# Design review: a minibinder for a Weissella DUF1810 domain-containing protein

Target sequence: MDEALANDIKRFILAQDEANSFQTAVDELTAGKKDSHWMWWVFPQLRALGTSERAVYYGLADVDEARAYLANDTLQERLLKVTNIVLGLTTTDIEAVFGDVDARKLQAAWTLFEAVATDKTPFATGLDRYFDGERHSATLAEI

Starting binder: NRSPAKQAVLRLLLALRAMLRRRVAARAAAGTSTPESRAEDDEIPRILHLIFRLVFADDPDDD

Here is the predicted structure of the unmutated complex.
């Protein structure tokens, strides 16, 4: 285990815990509408895909970091929780839930985690349900 | 995105995170990690995120 990487991945837990950000994400998604800024630490994507301060600080550098994210039991449990909340929504209009930009971030995150997860099923199901099975091409190009 | 002060804060946060990674790696390689040093290593990221939140809370249009 790369101890430095495993320690650094904890920045996501701390971002999620600060000001109840993870619970805010749970509440907003359960209500069917994202209203606040939590995307980069709740549904992270590759750093290369963004230029914002959130992308630079909370973007995942590569597949090794994505694997480290899932190897952390808390982060794995939380990612599956919010993924299952989204899968439980009655609408298939994912842009109405996330907005156009963050819907693409969701597609990118699910594409990335499908690529590295042992159990790909929740991510594949989300991609099928909300994106016609289309994986995020820029993410695939980077891995 | 155009604020030099915000860009300097971001660079400092990244530098501090990199220093922590090196410190954790050095302790792991030397076999000198303790519960106390691990607790300090967990505390620093919390402080860095708090600073991040305070400085960048209202940045819109994240791509």
């Amino acid at each position: 285990m790369d101890e430095a990487l495993a320690n650094d991945i904890k920045r996501f837990i701390l971002a999620q815990d600060e000001a109840n950000s993870f619970q805010t994400a749970v509440d907003e998604l359960t209500a069917g509408k994202k209203d606040s800024h939590w995307m980069w630490w709740v549904f992270p994507q590759l750093r290369a895909l963004g230029t914002s301060e959130r992308a630079v600080y909370y973007g995942l550098a590569d597949v090794d970091e994505a694997r480290a994210y899932l190897a952390n039991d808390t982060l794995q449990e939380r990612l599956l929780k919010v993924t299952n909340i989204v899968l439980g929504l009655t609408t298939t209009d994912i842009e109405a839930v996330f907005g156009d930009v963050d819907a693409r971030k969701l597609q990118a995150a699910w594409t990335l985690f499908e690529a590295v997860a042992t159990d790909k099923t929740p991510f594949a199901t989300g991609l099928d349900r909300y994106f016609d099975g289309e994986r995020h091409s820029a993410t695939l190009a980077e891995i | 995105n155009r604020s030099p002060a915000k860009q300097a804060v971001l660079r400092l946060l990244l530098a501090l995170r990199a220093m922590l990674r090196r410190r954790v790696a050095a302790r792991a390689a030397a076999g000198t990690s303790t519960p106390e040093s691990r607790a300090e290593d967990d505390e620093i990221p919390r402080i860095l995120h708090l600073i991040f939140r305070l400085v960048f809370a209202d940045d819109p249009d994240d791509d």

All structures and outcomes here were predicted computationally, and none was tested by experiment.

## The helical face and the acidic tail

Variant 1 made the swaps R17→A/A57→L in the starting binder. Binder R17 had formed a salt bridge with target D8, lain against R11 and Y57, and hydrogen-bonded to Y57's backbone; binder A57's backbone had bonded to target R54. Computed binding went down. Leucine kept that backbone bond, whereas alanine only grazed D8, making the missing arginine the likelier cause.

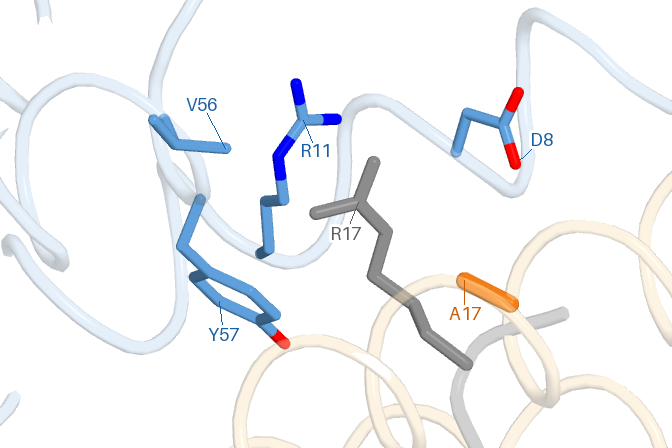
R17→A beside target D8, R11 and Y57, with the old side chain gray, the new one orange and target residues blue. Each close-up shows one of several predicted models, with close polar atoms joined by dashes; the discussion ignores those that don't recur across predictions.

Variant 2 carried A25→L/D62→V. Binder A25 had brushed target A4, while D62, in the tail, had engaged target W40, S52 and K105. The modelled interface deteriorated. Position 25 stayed peripheral, and valine only skimmed target V101, so losing the aspartate's hydrogen bonds and salt bridge probably mattered more.

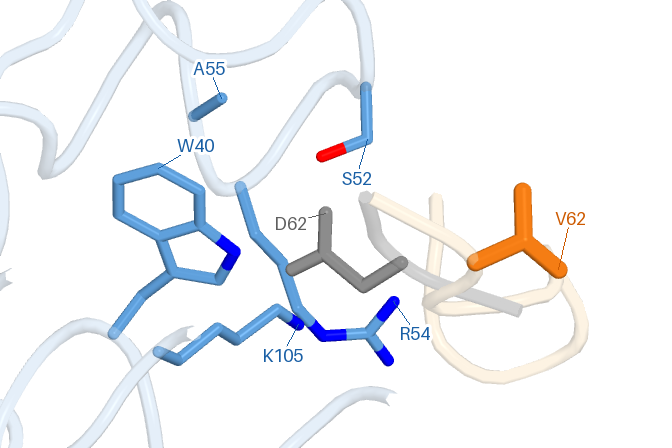
D62→V with target W40, S52 and K105.

In variant 3, R21→E/F52→I replaced an arginine paired with target D8 and a ring nestled among target E53, R54, Y57 and Y58. Computed binding fell. Glutamate put a negative charge beside D8, and isoleucine no longer reached E53. Either repulsion or poorer packing could have been responsible.

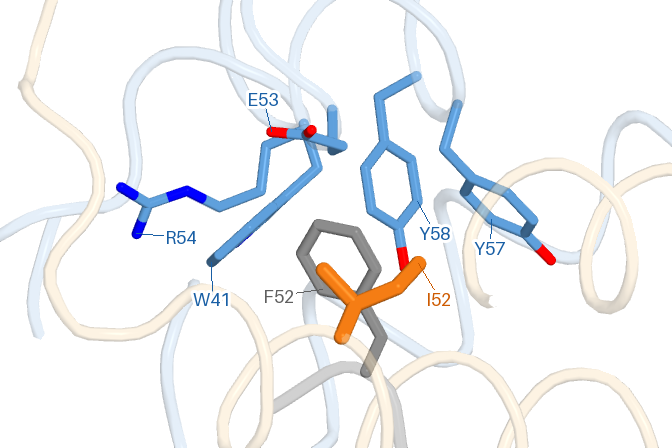
F52→I among target E53, R54, Y57 and Y58.

Variant 4, L13→F/D42→V, altered a leucine resting on target Y57 and an aspartate paired with target K10. The modelled interface worsened. Valine met target L14 but gave up the salt bridge. Phenylalanine found no stable partner, and binder L10 and L14 also left Y57, suggesting disturbed packing along the first helix.

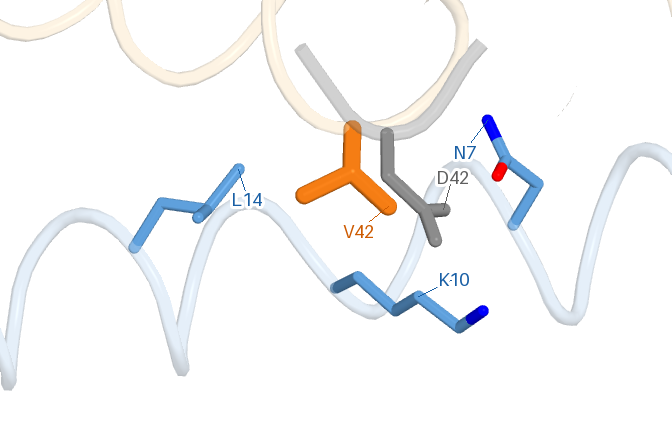
D42→V near target N7, K10 and L14.

Variant 5 introduced R21→L/P45→F, where the binder had contacted target D8 and L14, respectively. Computed binding went down. Phenylalanine spread across target D8, K10, R11 and L14, but position 21 lost its salt bridge and the binder's L10, L13 and L14 came off target Y57. Those losses may have outweighed the added packing.

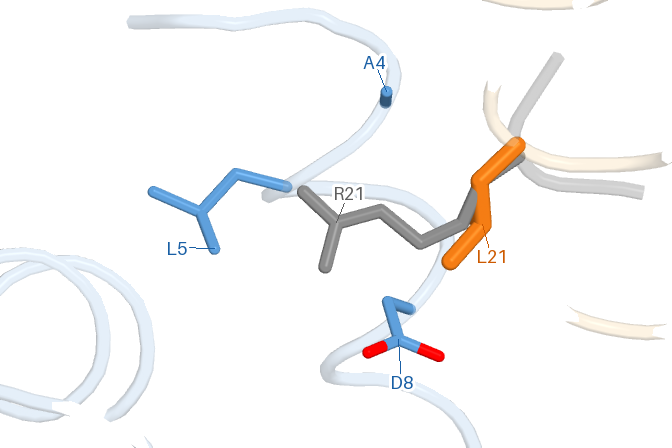
R21→L beside target A4, L5 and D8.

With L13→Y/D62→W, variant 6 changed the leucine against target Y57 and the tail's link to target W40, S52 and K105. The modelled interface deteriorated sharply. The binder could not be placed reliably, leaving no contacts to show which bulky aromatic was at fault.

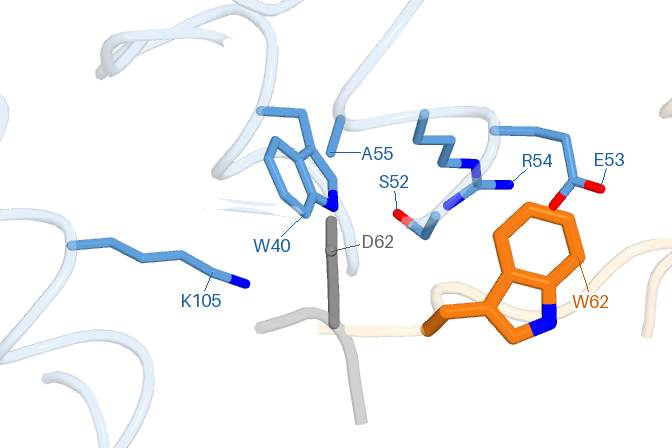
D62→W with target W40, S52 and K105.

Variant 7 combined R17→D/F56→W. Binder R17 had spanned target D8, R11 and Y57, while F56 had leaned on target E53 and bonded through its backbone to R54. Computed binding dropped steeply, again without a dependable placement. An aspartate near target D8 could have turned attraction into repulsion, although the larger ring may also have contributed.

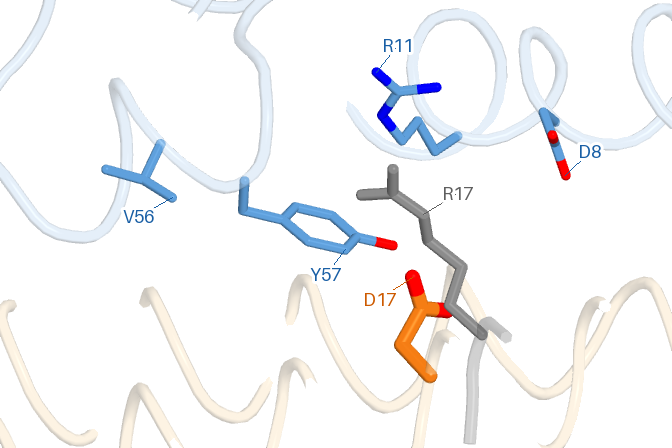
R17→D with target D8, R11 and Y57.

## Around target Y57 and L14

Variant 8, L13→M/F52→K, changed binder residues that both touched target Y57, with F52 also reaching E53, R54 and Y58. The modelled interface deteriorated, so the starting binder remained the working design. Methionine preserved its Y57 contact. Lysine still met the tyrosines but brought positive charge near target R54, a plausible penalty.

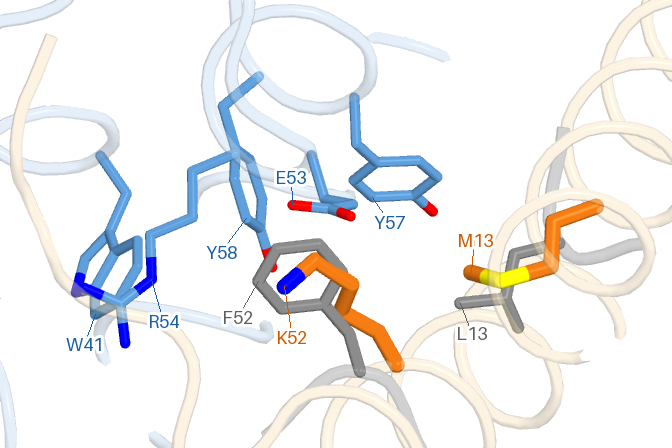
L13→M/F52→K around target R54, Y57 and Y58.

Variant 9 made P45→A/L48→I in the binder's second helix, where proline had rested on target L14 and leucine had scarcely reached target Y57. Computed binding went up, and this became the working design. Isoleucine settled against Y57 as binder L10 and L13 left it, while alanine made only glancing contacts. Binder S33 and D42 gained hydrogen bonds to target E3 and N7, respectively. The new packing, the removal of a helix-straining proline, or both may have helped.

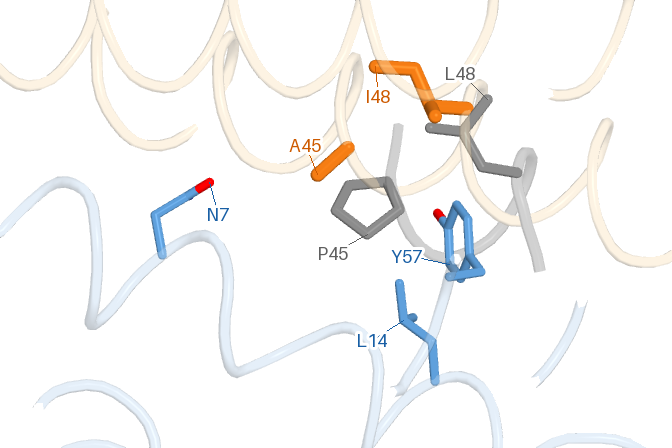
P45→A/L48→I near target N7, L14 and Y57.

Variant 10 introduced L14→M/L50→S. Binder L14 had been touching target V56, and L50 had no lasting partner. The modelled interface improved, and both swaps were carried forward. Methionine reached target Y57 as well as V56, and binder R53 gained a hydrogen bond to target Y58. The longer, flexible side chain plausibly fitted better, though serine, also without steady contact, could have acted indirectly.

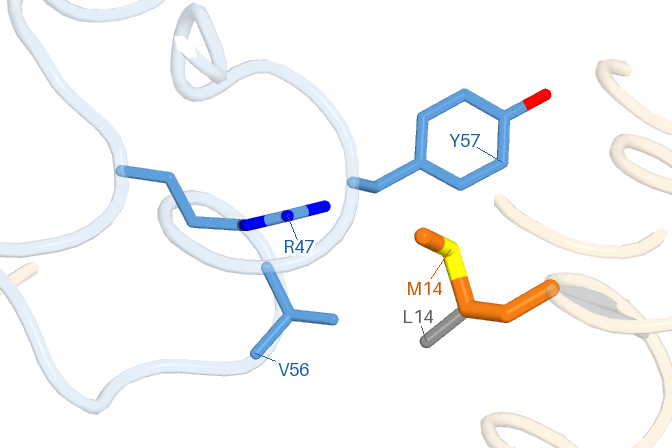
L14→M beside target R47, V56 and Y57.

## The tail and the target's E53–Y58 patch

In variant 11, R22→E/D62→R changed an arginine with no consistent target contact and an aspartate hydrogen-bonded to target W40 and S52. Computed binding was essentially unchanged, and the working design stayed. Neither new residue engaged steadily, but binder D61 paired with target K105 and binder D63 took up W40 and S52, apparently compensating.

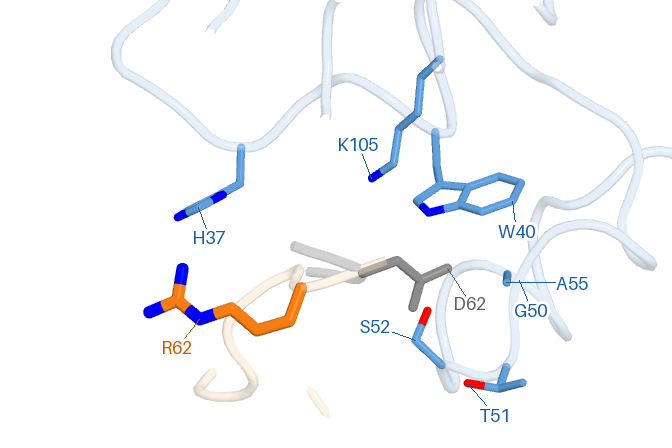
D62→R near target H37, W40, S52 and K105.

Variant 12 carried F52→I/D61→L. Binder F52 had covered target E53, R54, Y57 and Y58; binder D61 had hydrogen-bonded to target H37 and paired with R54. The modelled interface deteriorated greatly. Isoleucine retained only Y57, leucine merely rested on H37, and binder H49 lost both target tyrosines. Reduced packing and the missing salt bridge could each have contributed.

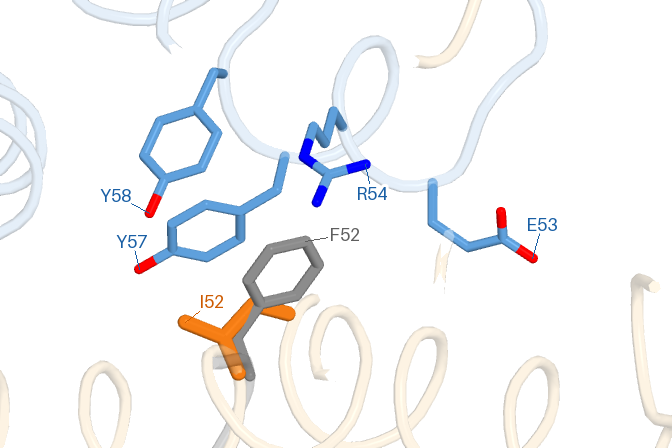
F52→I with target E53, R54, Y57 and Y58.

Variant 13, N1→Q/D62→R, replaced a terminal residue grazing target E53 and the aspartate held by target W40 and S52. Computed binding stayed about level, and neither swap was kept. Both new residues lacked stable contacts, while binder D63 engaged target S52 and K105, again suggesting that a neighbouring aspartate could stand in.

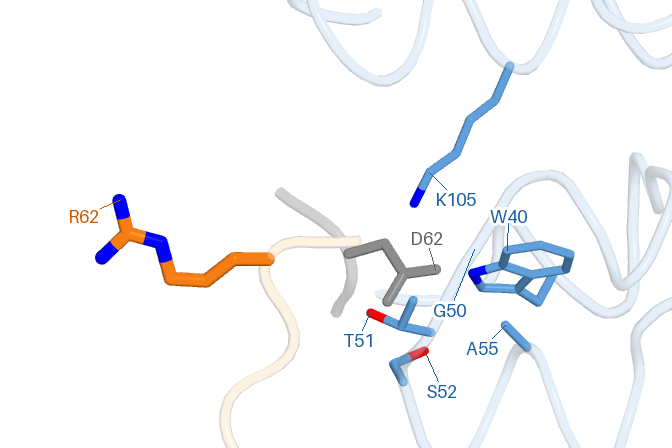
D62→R beside target W40, T51, S52 and K105.

Variant 14 made V24→Y/F52→Y, exchanging a valine against target E3 and A4 and the ring on the target's E53–Y58 patch. Computed binding went down sharply. Binder Y24 added a hydrogen bond to target N7, but Y52 lost target E53 and R54, and binder H49 lost its bond to target Y58. The added hydroxyl may have fitted poorly, or bulk at position 24 may have shifted the binder.

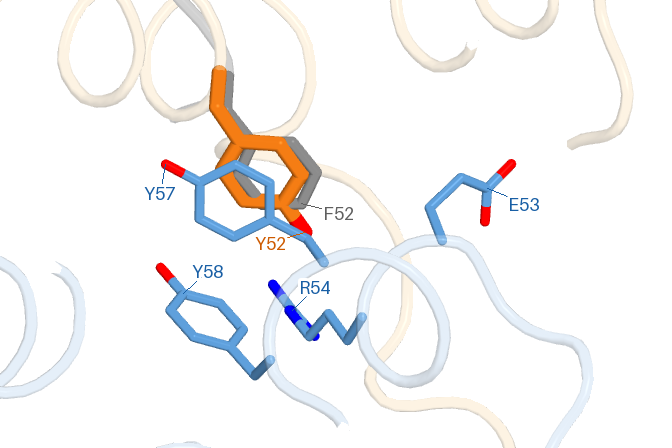
F52→Y among target E53, R54, Y57 and Y58.

## The target's tyrosines and N-terminal helix

In variant 15, the swaps were L10→R/R53→P. Binder L10 had touched target E53 and V56; binder R53 had paired with target E18, lain against W41 and hydrogen-bonded to Y58. The modelled interface deteriorated. The new arginine formed a salt bridge with target E53, but proline only brushed Y58. It probably cost useful contacts and may have distorted the helix.

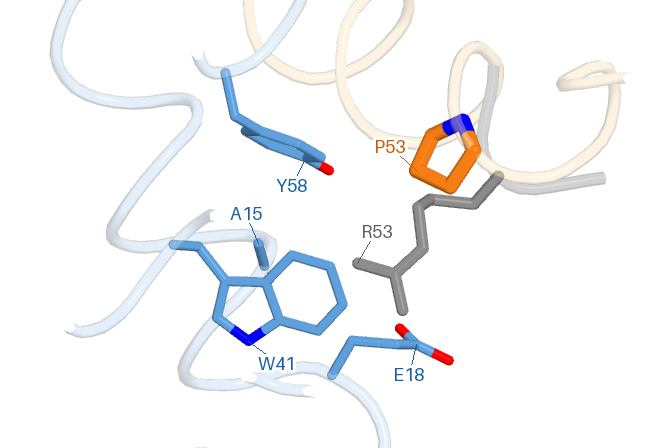
R53→P near target E18, W41 and Y58.

Variant 16, A25→M/F52→M, changed an alanine skimming target A4 and the phenylalanine spanning target E53, R54, Y57 and Y58. Computed binding fell far below the working design's. Position 25 remained marginal, while binder M52 held only Y57 and binder H49 lost its bond to Y58. A flexible chain apparently could not replace the broad ring.

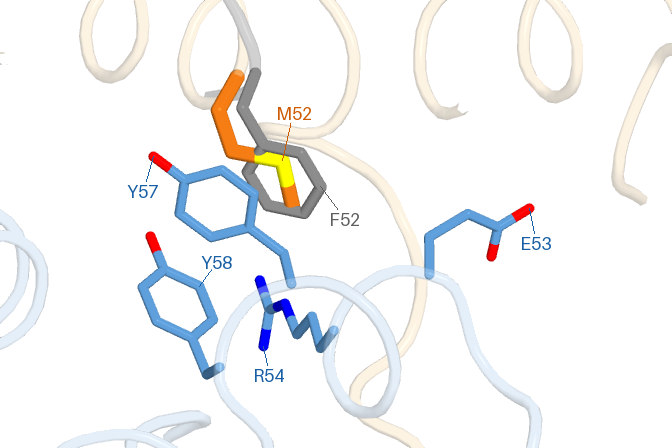
F52→M with target E53, R54, Y57 and Y58.

Variant 17 introduced D41→S/A45→L. Both old residues had grazed target N7, and the alanine also target L14. The modelled interface improved, giving a new working design. Leucine lay against target D8, K10 and L14, while serine stayed marginal. Binder R21 gained a salt bridge with target E65, and binder D63 engaged target W40 and S52. Leucine plausibly added packing without the disruption seen in variant 5, although removing the charge at position 41 may also have helped.

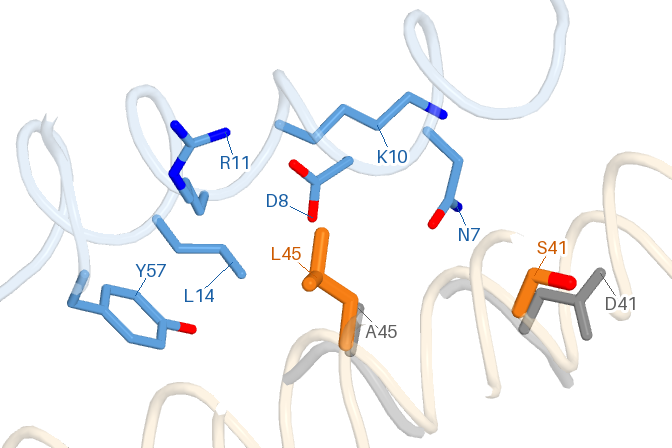
D41→S/A45→L beside target N7, D8, K10 and L14.

## The whole interface

Variant 17 was the best overall, combining L14→M/D41→S/P45→L/L48→I/L50→S. Its interface was confidently predicted, and its computed binding was far above the starting binder's.

Final binder: NRSPAKQAVLRLLMALRAMLRRRVAARAAAGTSTPESRAESDEILRIIHSIFRLVFADDPDDD

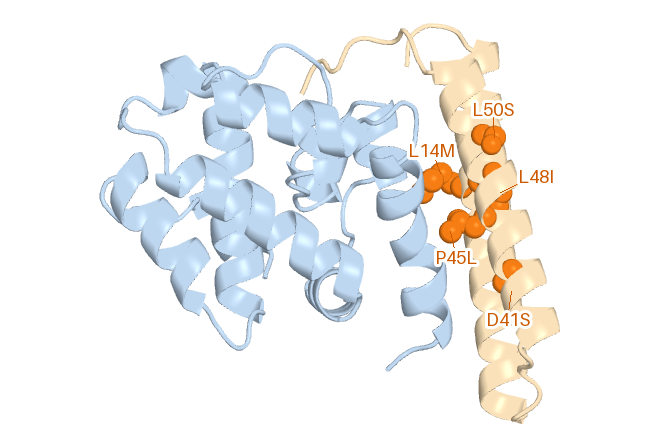
The final complex, with the target pale blue, the binder pale orange and side chains changed from the start as orange spheres.

The predictions favored hydrophobic coverage of target V56, Y57 and Y58, with phenylalanine at binder position 52, methionine at 14 and isoleucine at 48, and with H49 hydrogen-bonding alongside. Leucine at binder position 45 suited the surface beside target L14. Around this packing they favored complementary charges: binder R17, R21 and R53 facing target D8, E65 and E18, binder D42 facing target K10, and a tail aspartate within reach of target W40, S52 and K105.

Because swaps came in pairs, these individual preferences remained inferences. The most consistent warning was against replacing binder F52, since variants with isoleucine, lysine, tyrosine or methionine there all fared worse. The predictions also argued against removing the interface arginines, putting proline in the second helix, adding aromatic bulk at binder position 13, and introducing like charges beside target D8 or R54.